Designing a minibinder for a phage head-tail adaptor

The starting design was a 90-residue minibinder that laid two helices against a phage head-tail adaptor from Mahella australiensis. Every structure and outcome here was computed, and none was measured in a laboratory.

Target sequence: MYWVVKAMDAIDAMIAATNNLIAENPSKISIHRTEYIEDENGGRKKVEITLPPFSGRLVPSAAKPQMVRDEAGGLVRASWTLIAPPEADIRVGSDVEDTFIVNGQTFKVVGVIYRKWHDQAYAIHAEAEVML

Starting binder: DKEVVLDLKIKVSDDPEEEEEAIDAMVEFLKKIVKAVEDGSDVYVSVTIVIDPSTASFIAEQFAQALKSAINELKDKSKGKFEYKIEVVR

The predicted pose of the binder on its target:
């Protein structure tokens, strides 16, 4: 019992499974973060940074795909999910904009879901929309 | 005893409460397999992962991969017969 509990720690098993899922079809993800902060005059100041890269996997969002038209009139899937390791730094909010590029397409993070067990994260599922 | 048949049926979803219950059930199930292996039993394991049609398949694949890894480690340590299957159903 004791050695099995340590060898098969559930959170570590779930983290390993996350990394295995990513490894089946990985992309190198560099989050470009734009933050908007108020200056002393009541205006908005734009601050930009690119975060260290991580390995993630971009998959279509579940249920019904939302389709949008690009400038050429072609239909493209708007909604995607980025599967990321639990330590990735991905944010959403009114004062922050996280974007990333996969295969020449820019995506905007519109939601961040932590998959957890007993308050420990084993994956991040970031909801993303294509930016046309 | 001589033969142990163990069944696990778990429902997985993106709901946090169901997710915690599913992982808890997985942990308790693995403990049962450990006991059967330590007892030198012939072990037969069946896992059914149930996922709502609206839930993305990668959520169930997460559980399937974690279970597969853990059960394979236990199978490698078994001195008796050890057979298992893992199915995902919607």
């Amino acid at each position: 019992m004791y050695w099995v509990v340590k060898a098969m720690d559930a959170i570590d098993a779930m983290i390993a499974a996350t990394n295995n899922l990513i490894a089946e079809n990985p992309s190198k993800i560099s989050i470009h973060r734009t933050e908007y902060i108020e200056d002393e005059n009541g205006g908005r100041k734009k601050v930009e940074i690119t975060l260290p890269p991580f390995s993630g996997r971009l998959v279509p969002s579940a249920a019904k795909p939302q389709m949008v038209r690009d400038e050429a009139g072609g239909l493209v899937r708007a909604s995607w999910t980025l599967i990321a390791p639990p330590e990735a730094d991905i944010r959403v909010g009114s004062d922050v904009e996280d974007t990333f590029i996969v295969n020449g397409q820019t995506f905007k993070v519109v939601g961040v879901i932590y998959r957890k067990w007993h308050d420990q994260a084993y994956a991040i599922h970031a909801e993303a929309e294509v930016m046309l | 005893d001589k033969e142990v048949v163990l069944d696990l049926k778990i429902k997985v979803s993106d709901d946090p409460e169901e997710e915690e219950e599913a992982i808890d059930a997985m942990v308790e199930f693995l403990k049962k397999i450990v006991k059967a292996v330590e007892d030198g039993s012939d072990v037969y394991v069946s896992v059914t992962i149930v996922i709502d049609p609206s839930t993305a398949s990668f959520i169930a694949e997460q559980f399937a991969q974690a279970l597969k890894s853990a059960i394979n480690e236990l199978k490698d340590k078994s001195k008796g017969k050890f057979e298992y299957k893992i199915e995902v159903v919607r």

The binder's first helix and the loop before it met target R115, W117, H118 and Y122. Its second helix followed the target helix from A13 to E24 and set F58 against neighbouring strands. Each round mutated the incumbent, the best design up to that point.

Round 1. In E19K/E73N/K77Q, only binder E19 had steady contacts to lose: a salt bridge to target R115, plus a hydrogen bond and packing with Y122. The variant's predicted affinity decreased sharply. No reliable pose emerged, perhaps because lysine put a positive charge beside the arginine.

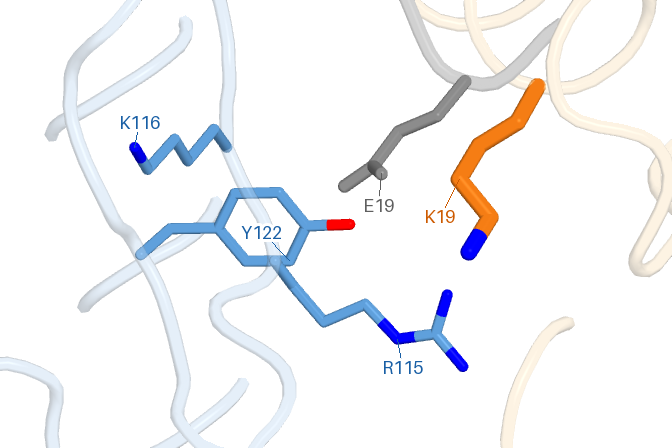
E19K near target R115, K116 and Y122, with the old side chain gray, the new one orange and target residues blue. Here and below, any dashes link polar atoms that lie close in one sampled model; some don't hold up in repeat predictions, and the text doesn't count them.

Round 2. E19L/Q65V/A66S changed binder E19 again, along with Q65, which lay on target A17 and L21 and hydrogen-bonded to E24, and A66, which touched A13. Binding was expected to be much weaker than the incumbent's. The binder could not be placed with confidence. Neither leucine nor valine could supply the former polar bonds, a plausible cause.

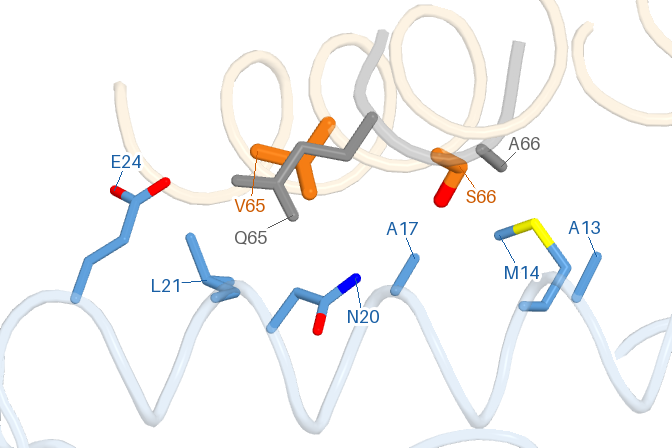
Q65V/A66S near target A13, A17, L21 and E24.

Round 3. S13E/Q62S altered binder S13, which made a backbone hydrogen bond to target R115, and Q62, which bonded to T18 and the M14 backbone while packing among M14, A17, T18, L21 and Y122. Introducing the pair greatly decreased predicted affinity. Both new residues only grazed their partners, and serine was probably too short to fill the glutamine's site.

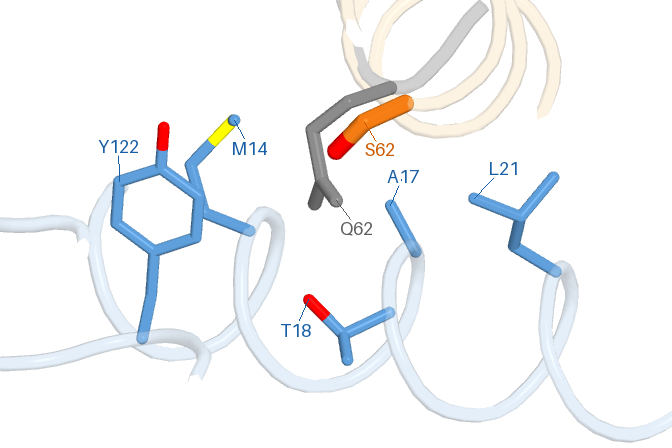
Q62S near target M14, T18, L21 and Y122.

Round 4. L74Y/K77Y replaced binder L74, which brushed target W3, and K77, which had no lasting contact. Predicted affinity held about steady, and the incumbent stayed. Binder Y77 packed against target W3 while Y74 skimmed M8, so aromatic bulk at this edge apparently added little.

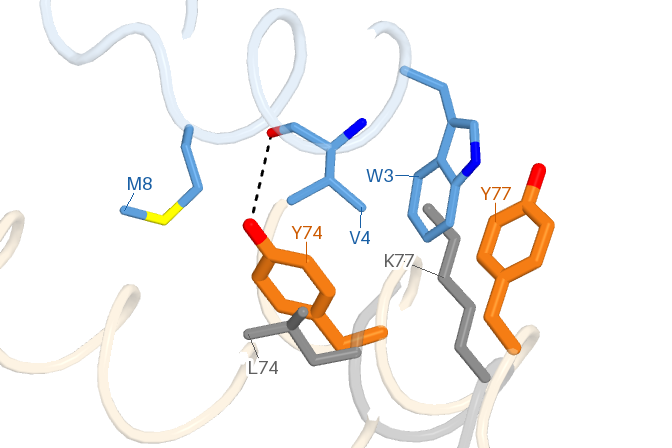
L74Y/K77Y near target W3, V4 and M8.

Round 5. E20A/F63L shortened binder E20, which hydrogen-bonded to and rested on target H118, and F63, which lay against M14. The predicted outcome was a large loss of affinity. No dependable pose was found. Alanine's inability to bond to the histidine may have mattered, though the two mutations were not separated.

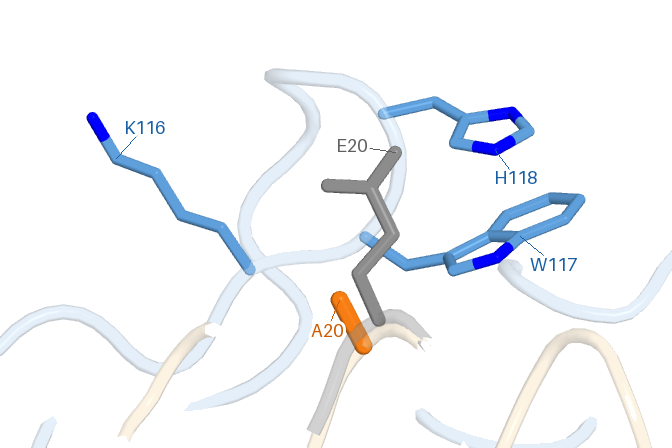
E20A, overlaid on the earlier pose, near target W117 and H118.

Round 6. E38N/S69L changed two binder residues that lacked steady target contacts. The variant's predicted affinity increased, and it became the incumbent. Binder N38 packed against target V5 and hydrogen-bonded to its backbone, while L69 covered A16. Binder V34 and V37 also reached target A7 and V5. The gain probably came from widening the interface, through either mutation or both.

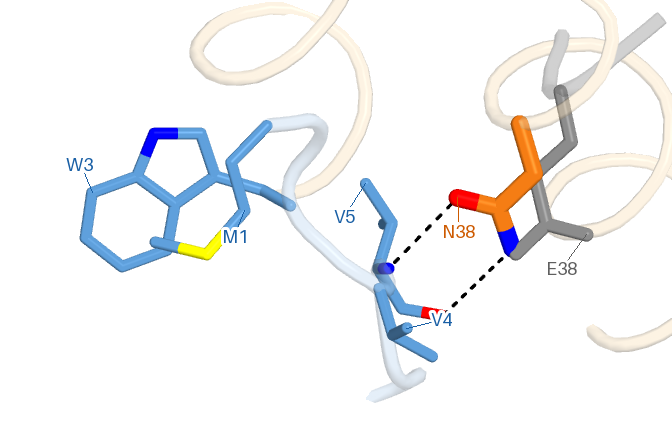
E38N near target W3, V4 and V5.

Round 7. F58A/I59M removed the ring of binder F58 from target V59, T81, I83 and H125, and replaced I59, which grazed R115 and H125. Binding was expected to be far weaker than the incumbent's. Binder A58 kept only target I83, and the pose shifted. Binder M59 packed against target R115 and H125, but apparently could not make up for the missing ring.

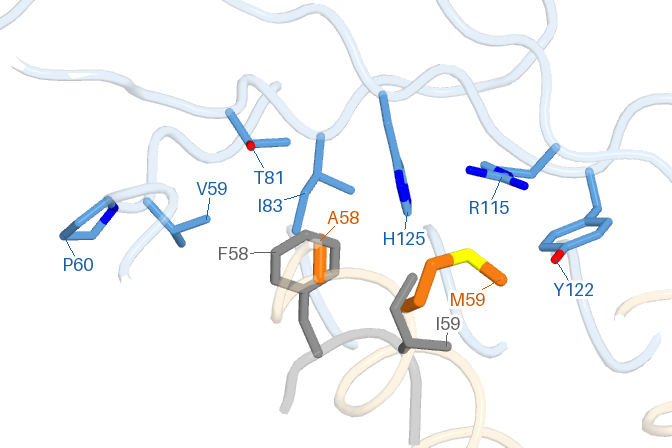
F58A/I59M near target V59, T81, I83, R115 and H125.

Round 8. E19D/F63V/L74I shortened the binder acid paired with target R115 and Y122, shrank F63 on target M14, and changed L74, which skimmed target V5 to A7. Introducing these increased predicted affinity, and all three were carried forward. Binder D19 kept the salt bridge and hydrogen bond, I74 packed on target A7, and V63 scarcely met M14. Binder P16 gained target I113, and E20 bonded to the H118 backbone. The shorter acid may have seated the helix more closely, but no mutation could be credited alone.

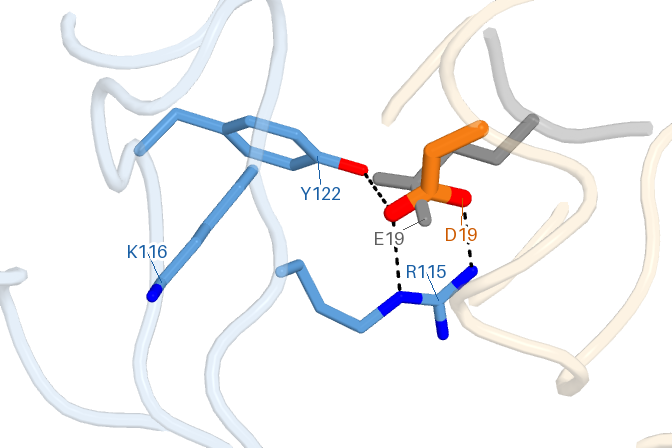
E19D near target R115, K116 and Y122.

Round 9. I23L/Q62E/E73D altered binder I23, which sat on target M14, W117 and Y122; Q62, bonded to target M14 and T18; and E73, now bonded to the target's M8 backbone. Predicted affinity went down steeply. Binder L23 kept its partners, but D73 lost its bond, and E62 traded the old bonds for one to target H125. Glutamate lacks glutamine's hydrogen-bond donor, which may explain the rearrangement.

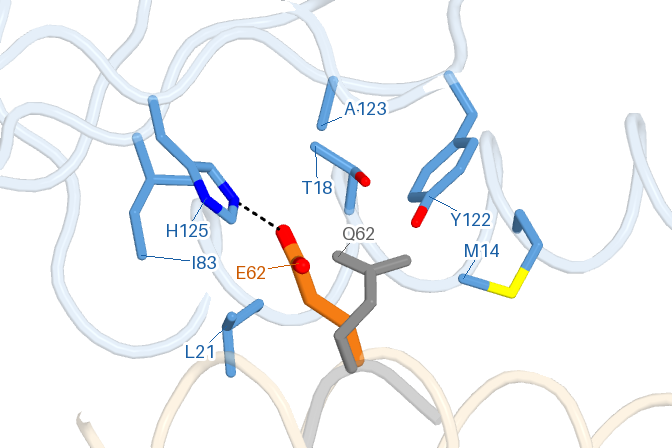
Q62E near target M14, T18, L21 and H125.

Round 10. E20M/E61D replaced binder E20, bonded to target H118, and E61, which touched L21 but lay near the like-charged E24. The predicted outcome was a loss of affinity. Binder D61 kept target L21, and M20 still packed on H118 without the hydrogen bonds. As in round 5, the histidine seemed to need a polar partner.

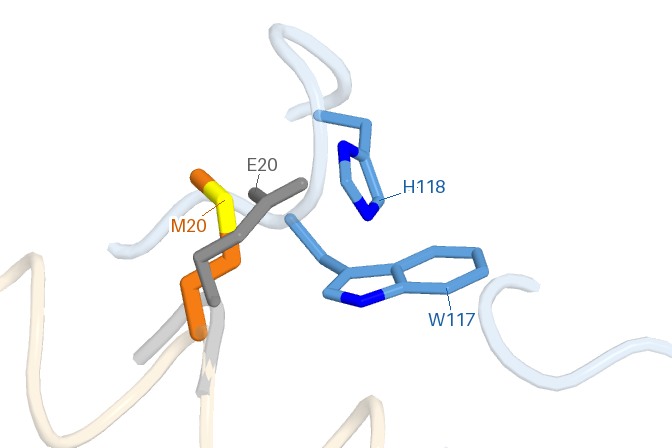
E20M near target W117 and H118.

Round 11. P16W/I23L/Q65K changed binder P16 on target I113, I23 on M14, W117 and Y122, and Q65, bonded to E24. The variant's predicted affinity decreased greatly. Binder K65 formed a salt bridge with target E24, but the pose shifted. Binder W16 took up target M14, W117 and Y122, L23 kept only W117, and D19 lost its bonds. The bulky tryptophan probably displaced the first helix.

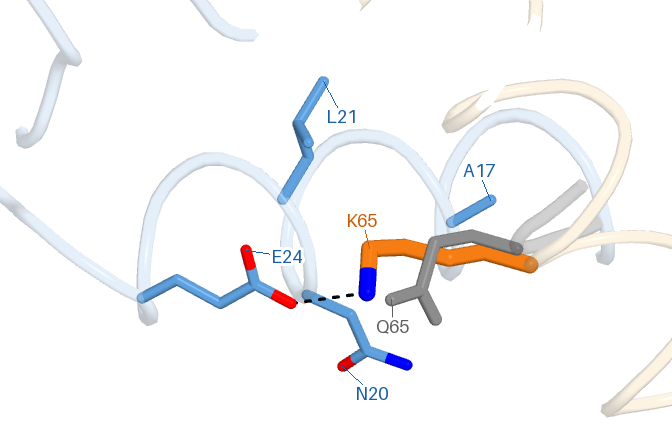
Q65K near target A17, N20, L21 and E24.

Round 12. L30K/E73W replaced binder L30, which brushed target A7, and E73, bonded to the M8 backbone. Binding was expected to be weaker than the incumbent's. Binder K30 took over the backbone bond and W73 packed against target A7 and M8, so the contacts did not readily explain the decline.

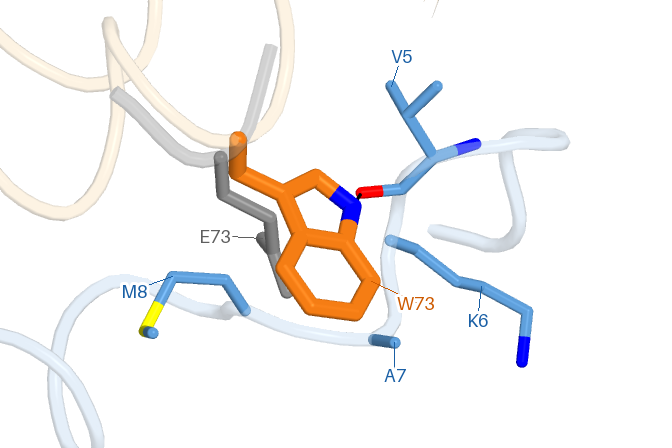
E73W near target K6, A7 and M8.

Round 13. E20F/S54D/F58H changed binder E20 at target H118, S54, which shared a backbone hydrogen bond with A63, and F58 on the target's strands. Introducing them severely decreased predicted affinity. The binder adopted a different pose, with F20 on target L21 and I83, H58 bonded to target E24, and D54 detached. Disturbing two anchors together probably undid the original fit.

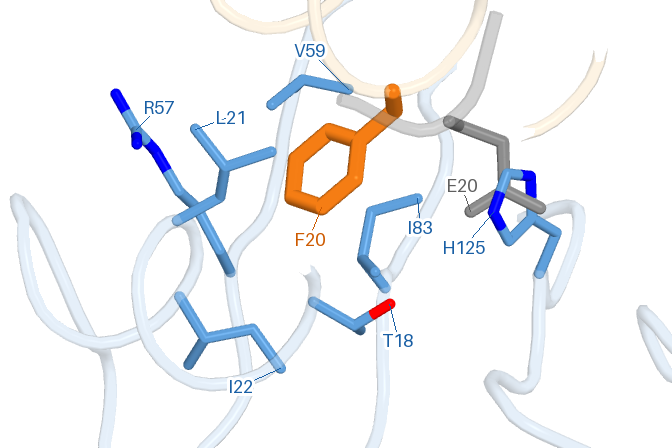
E20F near target L21 and I83, with the old binder overlaid on the new pose.

Round 14. V34F/L69M/A70V enlarged or lengthened binder V34 on target K6 and A7, L69 on A16, and A70 on M8. Predicted affinity went down. Binder M69 spread across target A13, A16 and A17, but F34 and V70 were left with glancing contacts, suggesting that those two sites suited smaller residues.

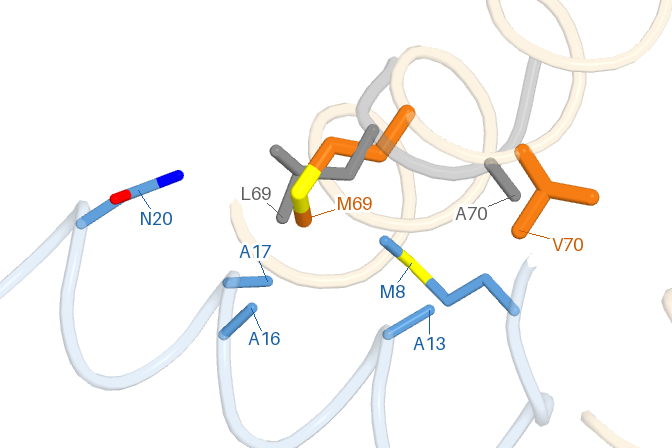
L69M/A70V near target M8, A13, A16 and A17.

Round 15. F58K/E73D changed binder F58, packed on target V59, T81, I83 and H125, and E73, bonded to the M8 backbone. The predicted outcome was a heavy loss of affinity. No credible pose remained. Burying lysine's charge in a largely nonpolar site was the likelier culprit.

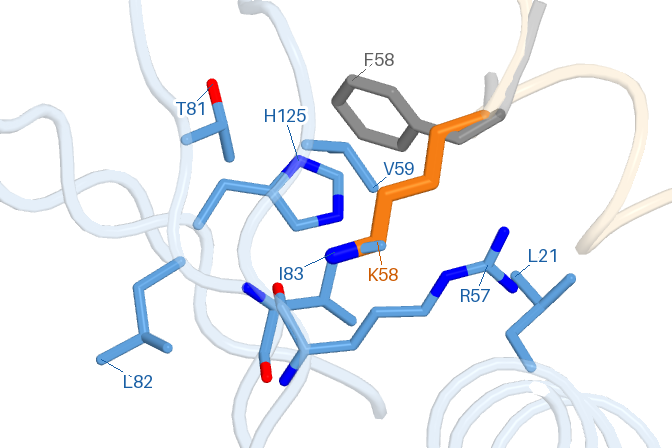
F58K, overlaid on the earlier pose, near target V59, T81, I83 and H125.

Round 16. D14L/I23V replaced binder D14, which grazed target R115, and I23, which spanned M14, W117 and Y122. The variant's predicted affinity decreased markedly. Binder L14 made a backbone hydrogen bond to target R115, but V23 retained only W117, probably because valine was too small to reach all three.

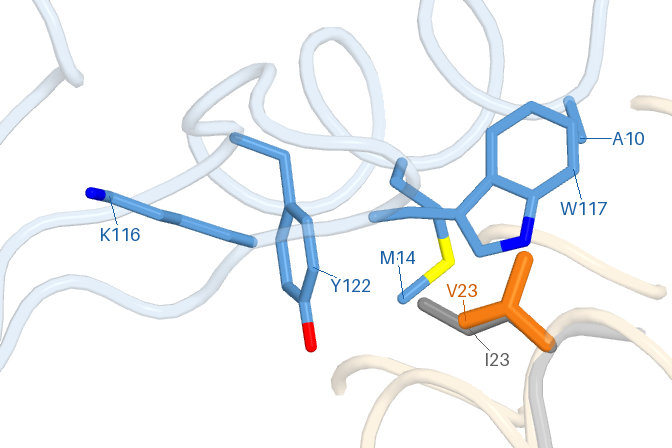
I23V near target M14, W117 and Y122.

The best design overall came from round 8. It carried E19D/E38N/F63V/S69L/L74I, had a confidently modelled interface, and was predicted to bind far better than the start.

Final binder: DKEVVLDLKIKVSDDPEEDEEAIDAMVEFLKKIVKAVNDGSDVYVSVTIVIDPSTASFIAEQVAQALKLAINEIKDKSKGKFEYKIEVVR

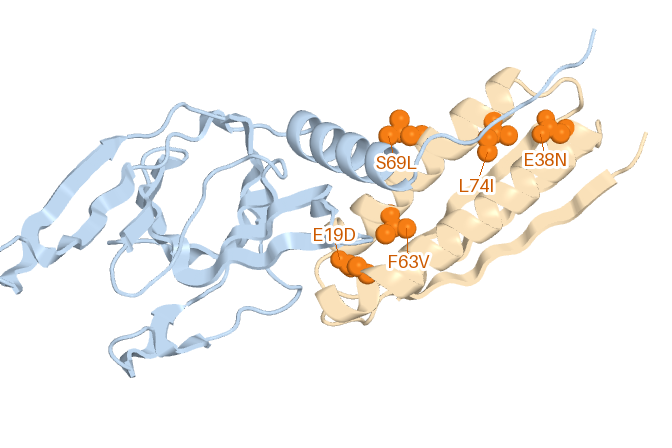
The final complex, with the target pale blue, the binder pale orange and side chains that differ from the start as orange spheres.

Because mutations came in groups, what this target wants must be inferred. On the binder's first helix, the predictions favor an acid at 19 for target R115 and Y122, isoleucine at 23 for M14, W117 and Y122, and glutamate at 20 for H118. On the second, they favor phenylalanine at 58 against the target's strands and glutamine at 62 for M14 and T18. At the margins, they favor binder N38, L69 and I74, reaching target V5, A16 and A7. They argue against losing the acid at binder position 19 or the hydrogen bonds at 20, putting small or charged residues at 58 or 62, and adding bulk at 16, 34 or 70.